# Nanobody substitutions against co-chaperonin GroES

The target is co-chaperonin GroES from Acaryochloris: MSTLTLNVSTVSPLGDRVFLKVNRAEEKTAGGILMPDTAQEKSQVGKVVSVGPGLRSGNGSYAPIDVQVGDQVLYAKYSGTDIKLGNEDYVLTKAQDILAIVT

The starting nanobody, numbered sequentially rather than by an antibody scheme, is: QVQLVESGGGLVQPGGSLRLSCAASGFTISTYHMGWFRQDPGKEREFVAALGRLRGSTAYADSVKGRFTISRDNAKNTLYLQMNNPKPEDTAVYYCARILVTGNPDEPYKPDYWGQGTQVTVSS

Computed backbone of the complex, before any changes:
Amino acid sequence: MSTLTLNVSTVSPLGDRVFLKVNRAEEKTAGGILMPDTAQEKSQVGKVVSVGPGLRSGNGSYAPIDVQVGDQVLYAKYSGTDIKLGNEDYVLTKAQDILAIVT
Amino acid sequence: QVQLVESGGGLVQPGGSLRLSCAASGFTISTYHMGWFRQDPGKEREFVAALGRLRGSTAYADSVKGRFTISRDNAKNTLYLQMNNPKPEDTAVYYCARILVTGNPDEPYKPDYWGQGTQVTVSS
Repeated sequence: MSTLTLNVSTVSPLGDRVFLKVNRAEEKTAGGILMPDTAQEKSQVGKVVSVGPGLRSGNGSYAPIDVQVGDQVLYAKYSGTDIKLGNEDYVLTKAQDILAIVT
Repeated sequence: QVQLVESGGGLVQPGGSLRLSCAASGFTISTYHMGWFRQDPGKEREFVAALGRLRGSTAYADSVKGRFTISRDNAKNTLYLQMNNPKPEDTAVYYCARILVTGNPDEPYKPDYWGQGTQVTVSS
């Protein structure tokens, strides 16, 4: 009997959805000093892990996803669905809620 | 003050090529999705091509895929449509548009500003 394991590699977004790994808001310094915010507050920056196929209308129009795997993106706060996989935070959001590529 | 001004239309022979230009003012072209539409007299405007604002992803109507190429020059704030191997059925008024991606599969691209259009005629 096999066991299904849910992980980031097995999530395939539908339609215009984009799967993001959320960056933590806090970053340790080289000296190990943590920023004072110890709450697990999510940033509005994430890394694109996978992209949906885009939207195809009934009249043949097609709207592909305008980001690609590996992009760091700024996305709209309070958009999408939060998903925890293990100890890491992800969000499944719509392409229209992606605001910018962060370089 | 948003303006879109198309140019480069005219008469072209089948199998030739033509490049349309769309000069934008009042906004920065690279911050919006942009597109080309076309219209025969008495018909609704139909989608031709779109260019994404983030990665520059392209979309084409099936009737022009492989023949037309959308691009932009951010330094000139100008959108282009390269029309290779045009056919008589490509004869239409071509419009540049600034567009919104809607998330609606019935209307994935919604124009909010249009140019005045440029005529393309493909001779038989």

All structures and outcomes here are computer predictions, not measurements of binding.

## Step 1: arginine 53 to isoleucine

What does isoleucine do at this position in the binder's CDR2?

Result: It is expected to hurt badly, and no reliable pose emerges. Arg53 hydrogen-bonds to the backbone of target Ile98 and Leu99, while its own backbone bonds to target Asp66. Isoleucine has no side-chain donor, which probably costs it that anchor.

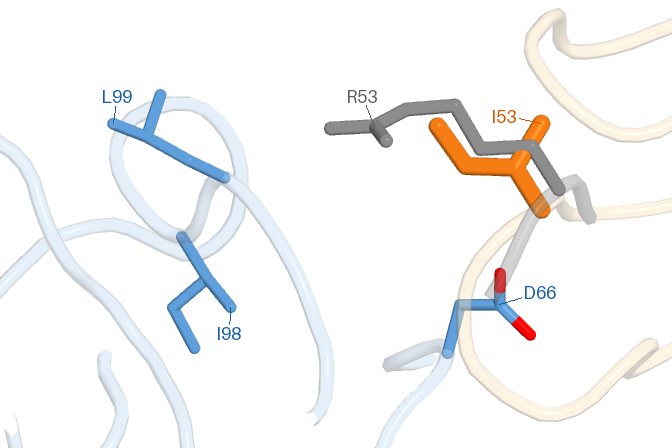
Arginine 53 to isoleucine, overlaid on the parent pose near target Asp66, Ile98 and Leu99, with the old side chain gray, the new orange and the target blue. In every panel, a dashed line is a polar contact in that particular model; a bond that most other predictions lack is treated as absent in the text.

## Step 2: arginine 55 to glutamate, glycine 103 to serine

How do these substitutions in CDR2 and CDR3 fare together?

Result: The pair is expected to hurt greatly, leaving the pose uncertain. Binder Arg55 forms a salt bridge with target Asp71, which glutamate would likely repel. Binder Gly103 bonds through its backbone to target Gln96, so either change could matter.

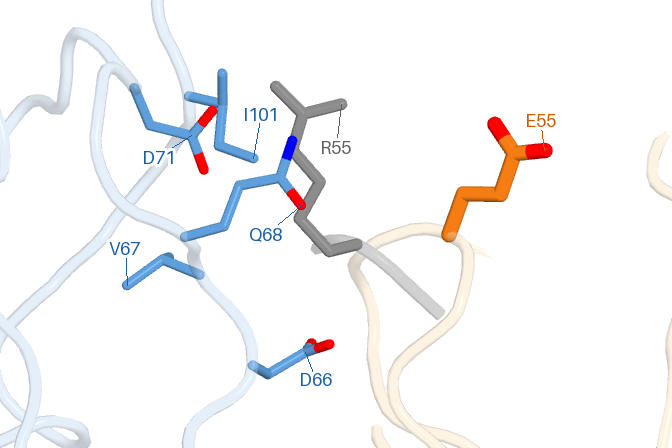
Arginine 55 to glutamate, overlaid on the parent pose near target Asp66 and Asp71.

## Step 3: arginine 55 to threonine

What about a neutral residue here, on its own?

Result: This is expected to hurt severely, with no dependable pose. Besides pairing with target Asp71, Arg55 lies against target Asp66, Gln68 and Ile101. Threonine presumably lacks the reach and charge to replace it.

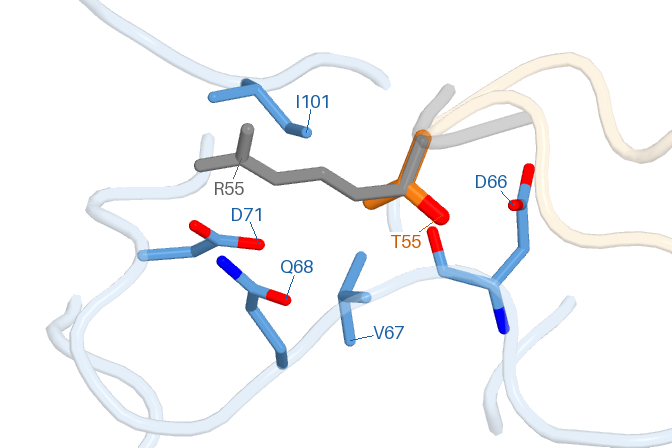
Arginine 55 to threonine, overlaid on the parent pose near target Gln68, Asp71 and Ile101.

## Step 4: leucine 54 to aspartate, asparagine 104 to leucine

What if CDR2 gives up a leucine and CDR3 gains one?

Result: The combination is expected to hurt heavily and cannot be placed reliably. Binder Leu54 rests on target Val67, Ala100 and Ile101, a hydrophobic patch where burying a charge should be costly. Binder Asn104 only grazes target Leu55, though its share is not isolated.

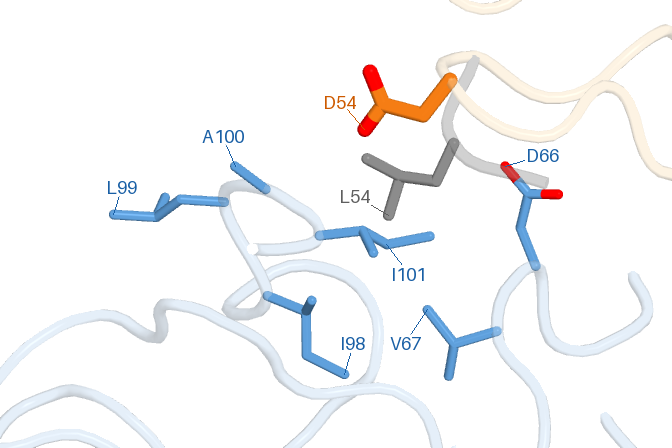
Leucine 54 to aspartate, overlaid on the parent pose near target Val67, Ala100 and Ile101.

## Step 5: isoleucine 99 to valine, proline 105 to lysine

How does CDR3 respond to this pair?

Result: It is expected to help, and the variant becomes the parent sequence. Binder position 99 has no lasting target contact either way, and Lys105, like the proline, only brushes target Leu55, Arg56 and Ser57. Binder Leu54 newly leans on target Asp66, but the contacts do not clearly explain the gain.

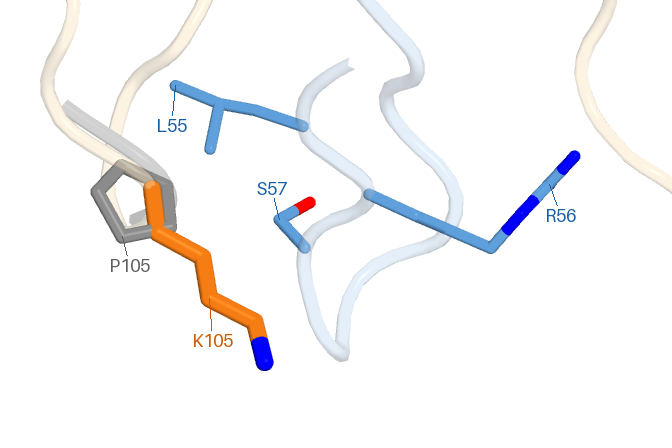
Proline 105 to lysine beside target Leu55, Arg56 and Ser57.

## Step 6: threonine 58 to serine, proline 108 to glycine

What follows from smaller residues in CDR2 and CDR3?

Result: They are expected to hurt considerably, and the pose becomes uncertain. Binder Thr58 only skims target Pro64, whereas Pro108 sits against target Ser57 and Ser61. Glycine removes that packing ring and may loosen the loop, although serine could contribute too.

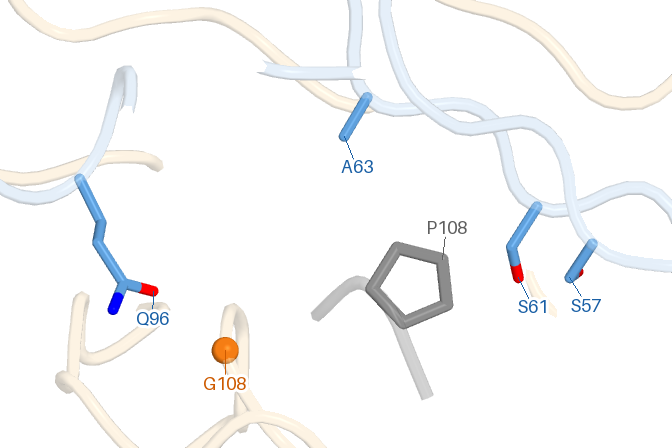
Proline 108 to glycine, overlaid on the parent pose near target Ser57 and Ser61.

## Step 7: tyrosine 109 to tryptophan

What does a larger aromatic ring do in CDR3?

Result: Tryptophan is expected to help and joins the parent sequence. Like tyrosine, it hydrogen-bonds to the backbone of target Tyr62 and lies against Tyr62 and Ala63. Binder Val101 now meets target Gln96, and binder Pro108 meets Ala63, suggesting that the broader ring seats the loop better.

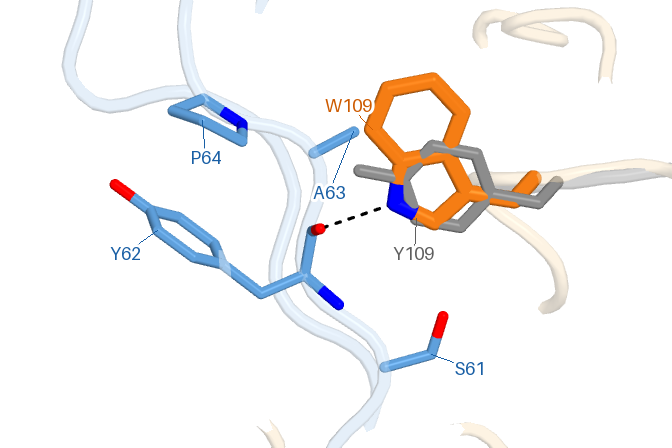
Tyrosine 109 to tryptophan beside target Tyr62 and Ala63.

## Step 8: serine 57 to valine, leucine 100 to arginine

What if CDR2 gains a nonpolar residue and CDR3 a charged one?

Result: Together they are expected to help, and both enter the parent sequence. Binder Val57 gives up serine's side-chain hydrogen bond to target Asp66, keeps the backbone bond and packing, and adds contact with target Pro64. That nonpolar fit may explain the gain, but binder Arg100 could act indirectly despite having no stable target contact.

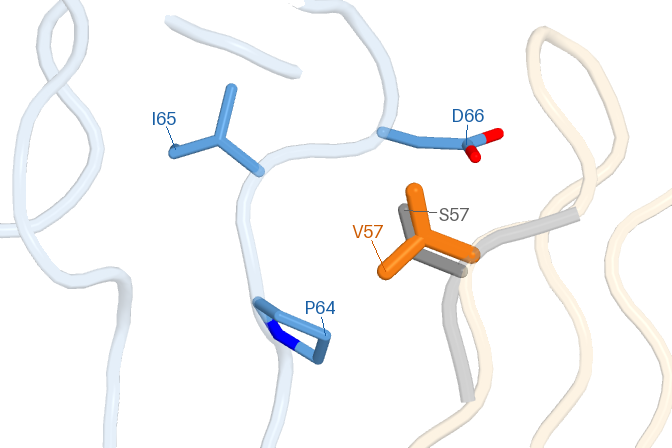
Serine 57 to valine beside target Pro64 and Asp66.

## Step 9: threonine 102 to leucine

How does leucine fare in the middle of CDR3?

Result: It is expected to hurt sharply. Both residues merely graze target Gln96, but a hydrogen bond that binder Lys105 by now makes to the backbone of target Arg56 disappears. Threonine may therefore support the loop's shape.

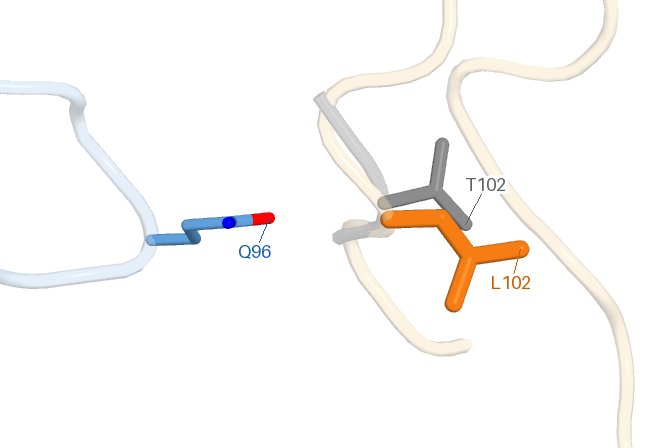
Threonine 102 to leucine beside target Gln96.

## Step 10: arginine 53 to histidine

What does a polar ring do at this CDR2 position?

Result: Histidine is expected to hurt. Its backbone still bonds to target Asp66, and binder His33 gains contact there, but the bonds to target Ile98 and Leu99 vanish. As with isoleucine, the side chain seems unable to supply arginine's far-reaching donors.

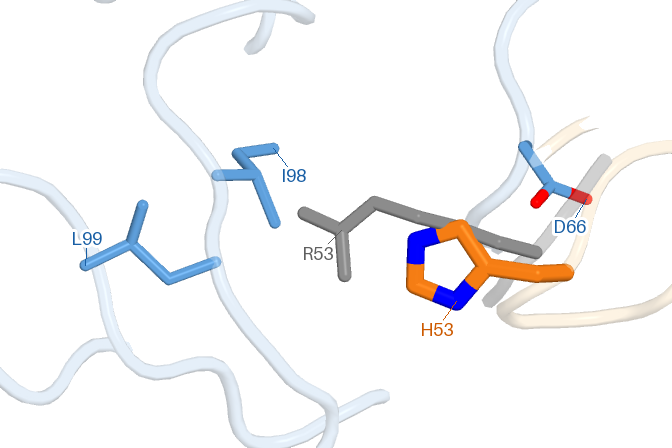
Arginine 53 to histidine beside target Asp66, Ile98 and Leu99.

## Step 11: glycine 56 to alanine, threonine 102 to proline

What comes of restricting the backbone in CDR2 and CDR3?

Result: The pair is expected to hurt badly. Binder Ala56 keeps glycine's backbone bond to target Asp66, and Pro102 still skims target Gln96. Binder Lys105 again loses its bond to target Arg56, consistent with a structural role for Thr102, though alanine may also contribute.

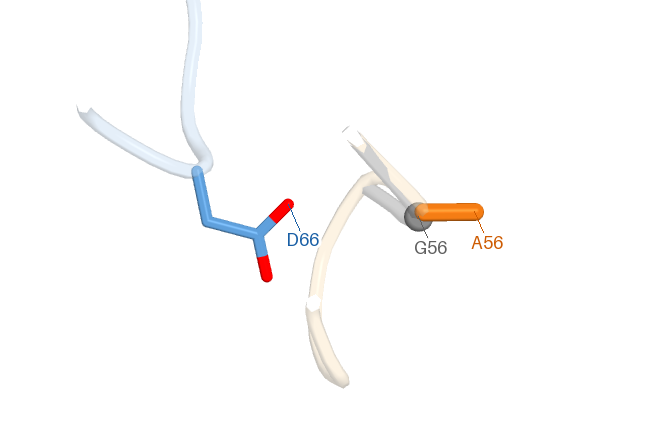
Glycine 56 to alanine beside target Asp66.

## Step 12: glycine 52 to threonine, glycine 103 to leucine

What happens when glycines in CDR2 and CDR3 gain side chains?

Result: This is expected to hurt greatly. Binder Thr52 touches and hydrogen-bonds to target Asp66, which glycine only brushed, while Leu103 trades the bond to target Gln96 for contact with target Leu55. Binder Val101 and Trp109 gain contact with target Ala63 and Pro64, respectively, but binder Leu54 leaves its hydrophobic patch. The added bulk apparently displaces a more valuable contact.

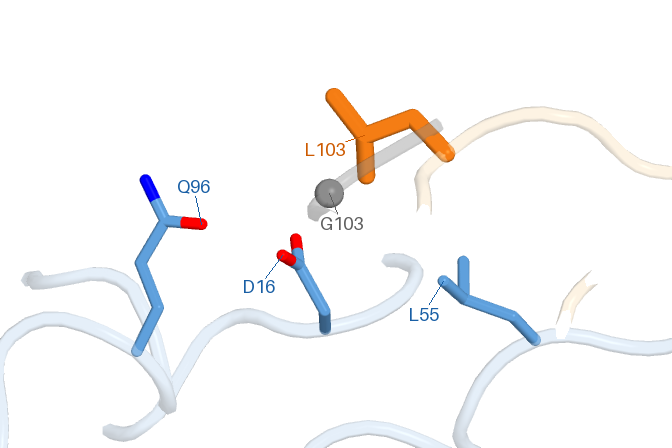
Glycine 103 to leucine beside target Asp16, Leu55 and Gln96.

## Step 13: arginine 53 to tryptophan, valine 57 to proline

How does CDR2 take these ring-bearing residues?

Result: They are expected to hurt severely, with no trustworthy pose. Tryptophan probably cannot reproduce arginine's bonds to target Ile98 and Leu99. Proline lacks the backbone NH that binder Val57 likely offers target Asp66, so either could be responsible.

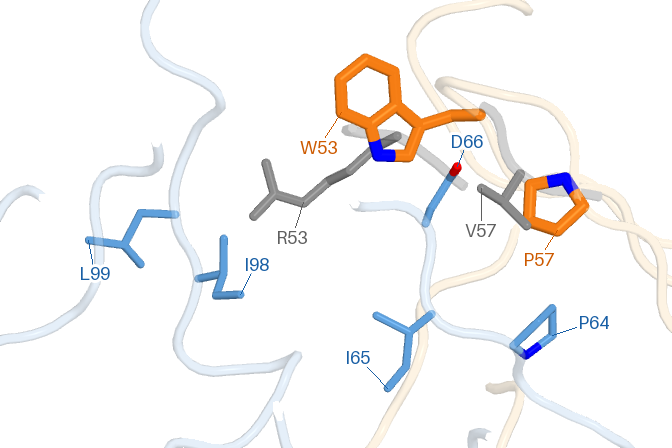
Valine 57 to proline and arginine 53 to tryptophan beside target Pro64, Asp66, Ile98 and Leu99.

## Step 14: histidine 33 to arginine, glycine 56 to arginine

What does extra positive charge do in CDR1 and CDR2?

Result: The substitutions are expected to hurt heavily, and no convincing pose forms. Binder His33 lightly touches target Asp66, and Gly56 bonds to it through the backbone. Arginines complement its charge but may crowd the loop around it.

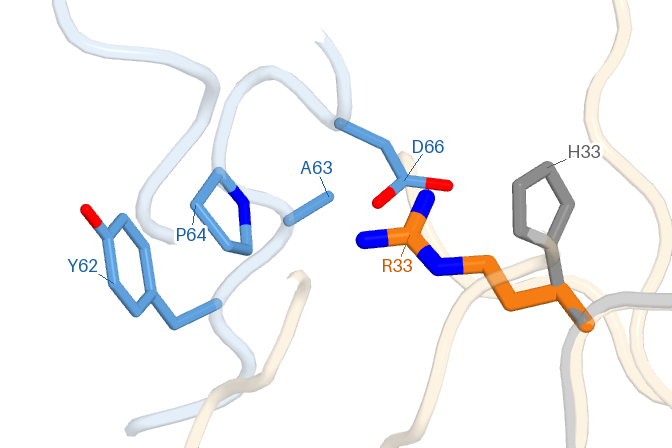
Histidine 33 to arginine, overlaid on the parent pose near target Pro64 and Asp66.

## Step 15: arginine 55 to lysine, glycine 103 to lysine

How do lysines fare at these CDR2 and CDR3 positions?

Result: They are expected to hurt substantially, leaving the pose unresolved. Lysine keeps the charge facing target Asp71 but lacks arginine's flat, multi-donor tip. Replacing binder Gly103 may also disturb its bond to target Gln96, so lysine 55 cannot be judged alone.

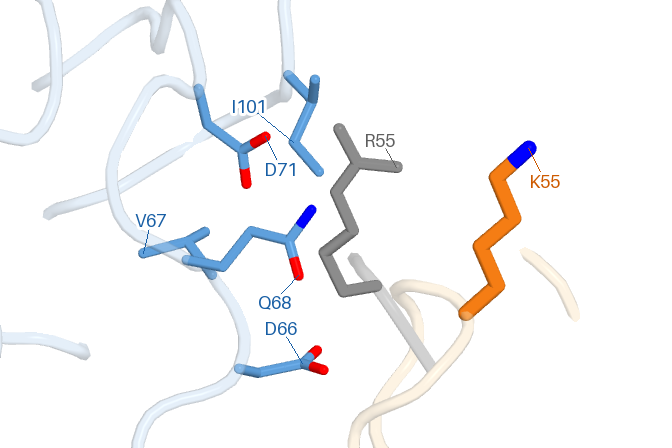
Arginine 55 to lysine, overlaid on the parent pose near target Asp66 and Asp71.

## Step 16: threonine 102 to valine, aspartate 106 to proline

What if CDR3 exchanges these polar residues for nonpolar ones?

Result: The exchange is expected to hurt badly and yields no reliable pose. Binder Thr102 and Asp106 only graze target Gln96 and Ser57, respectively, so direct contacts explain little. Losing the hydroxyl or adding proline may reshape the loop.

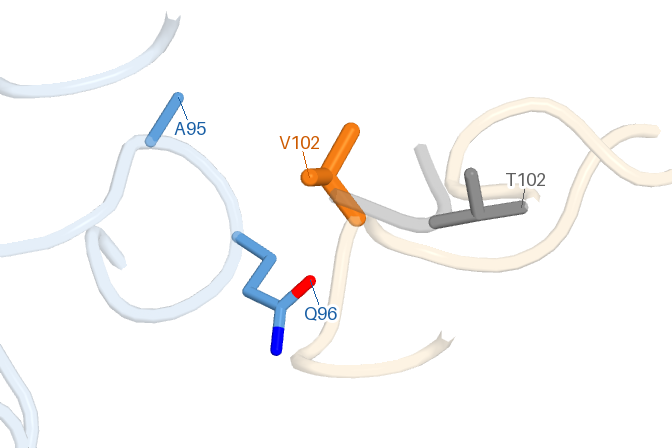
Threonine 102 to valine, overlaid on the parent pose near target Ala95 and Gln96.

## Step 17: arginine 55 to threonine

How does this CDR2 substitution fare in the current parent sequence?

Result: Once more it is expected to hurt severely, with an uncertain pose. Binder Arg55 now also contacts target Val67, and the gains elsewhere apparently cannot offset losing its packing and salt bridge.

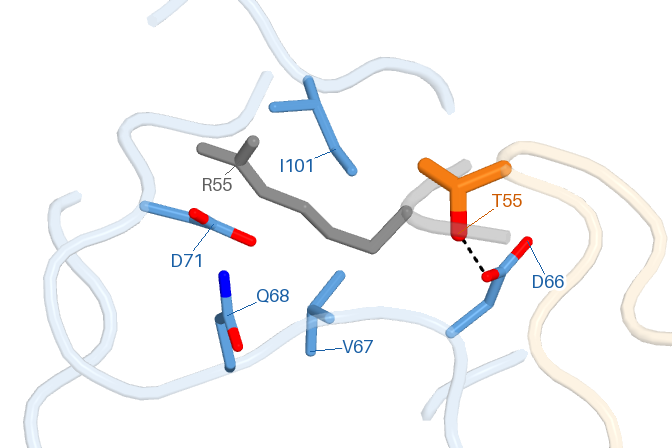
Arginine 55 to threonine beside target Val67, Gln68 and Asp71.

## Step 18: valine 57 to asparagine, proline 108 to asparagine

What do asparagines do here in CDR2 and CDR3?

Result: They are expected to hurt greatly, and the complex cannot be modelled with confidence. Binder Val57 rests on target Pro64 and Asp66, and Pro108 on target Leu55, Ser57, Ser61 and Ala63. Polar amides may fit these surfaces poorly, though their effects cannot be separated.

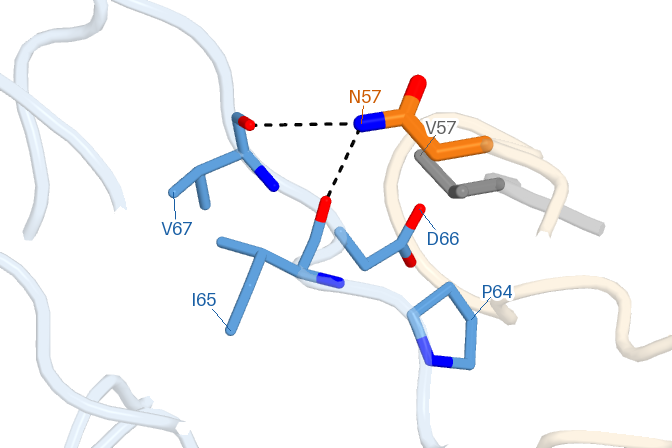
Valine 57 to asparagine beside target Pro64 and Asp66.

## The final design

The best design comes from step 8 and carries Val57, Val99, Arg100, Lys105 and Trp109. It is predicted to bind far better than the start, with moderate confidence in its interface.

Its sequence is: QVQLVESGGGLVQPGGSLRLSCAASGFTISTYHMGWFRQDPGKEREFVAALGRLRGVTAYADSVKGRFTISRDNAKNTLYLQMNNPKPEDTAVYYCARVRVTGNKDEPWKPDYWGQGTQVTVSS

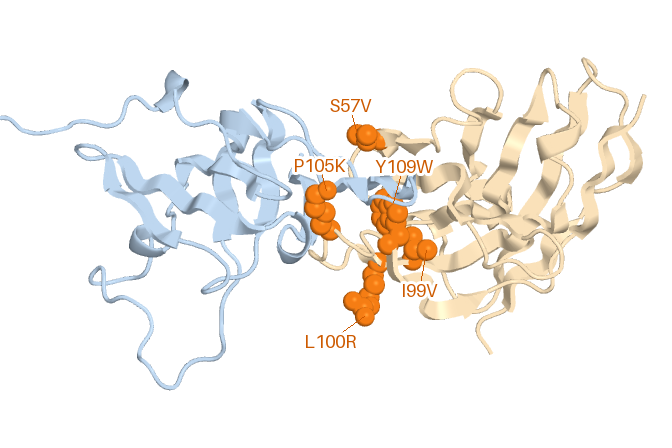
The final complex, with the target pale blue, the binder pale orange and the substituted side chains as orange spheres.

## What this target wants

The predictions favor a CDR2 whose backbone, from position 53 through 57, hydrogen-bonds to target Asp66. Binder Arg53 supplies long donors for the backbone of target Ile98 and Leu99, and binder Arg55 supplies packing and a charge for target Asp71. Between them, a hydrophobic Leu54 covers target Val67, Ala100 and Ile101. Valine at 57 appears to suit target Pro64.

In CDR3, they favor tryptophan at 109 against target Tyr62 and Ala63, compact Pro108 beside it, and Thr102, probably for loop shape.

They argue against replacing Arg53 or Arg55, or putting leucine at 102. More tentatively, since the evidence comes from paired substitutions, they disfavor charge at 54, replacing Pro108, and adding side chains at glycines 52, 56 and 103.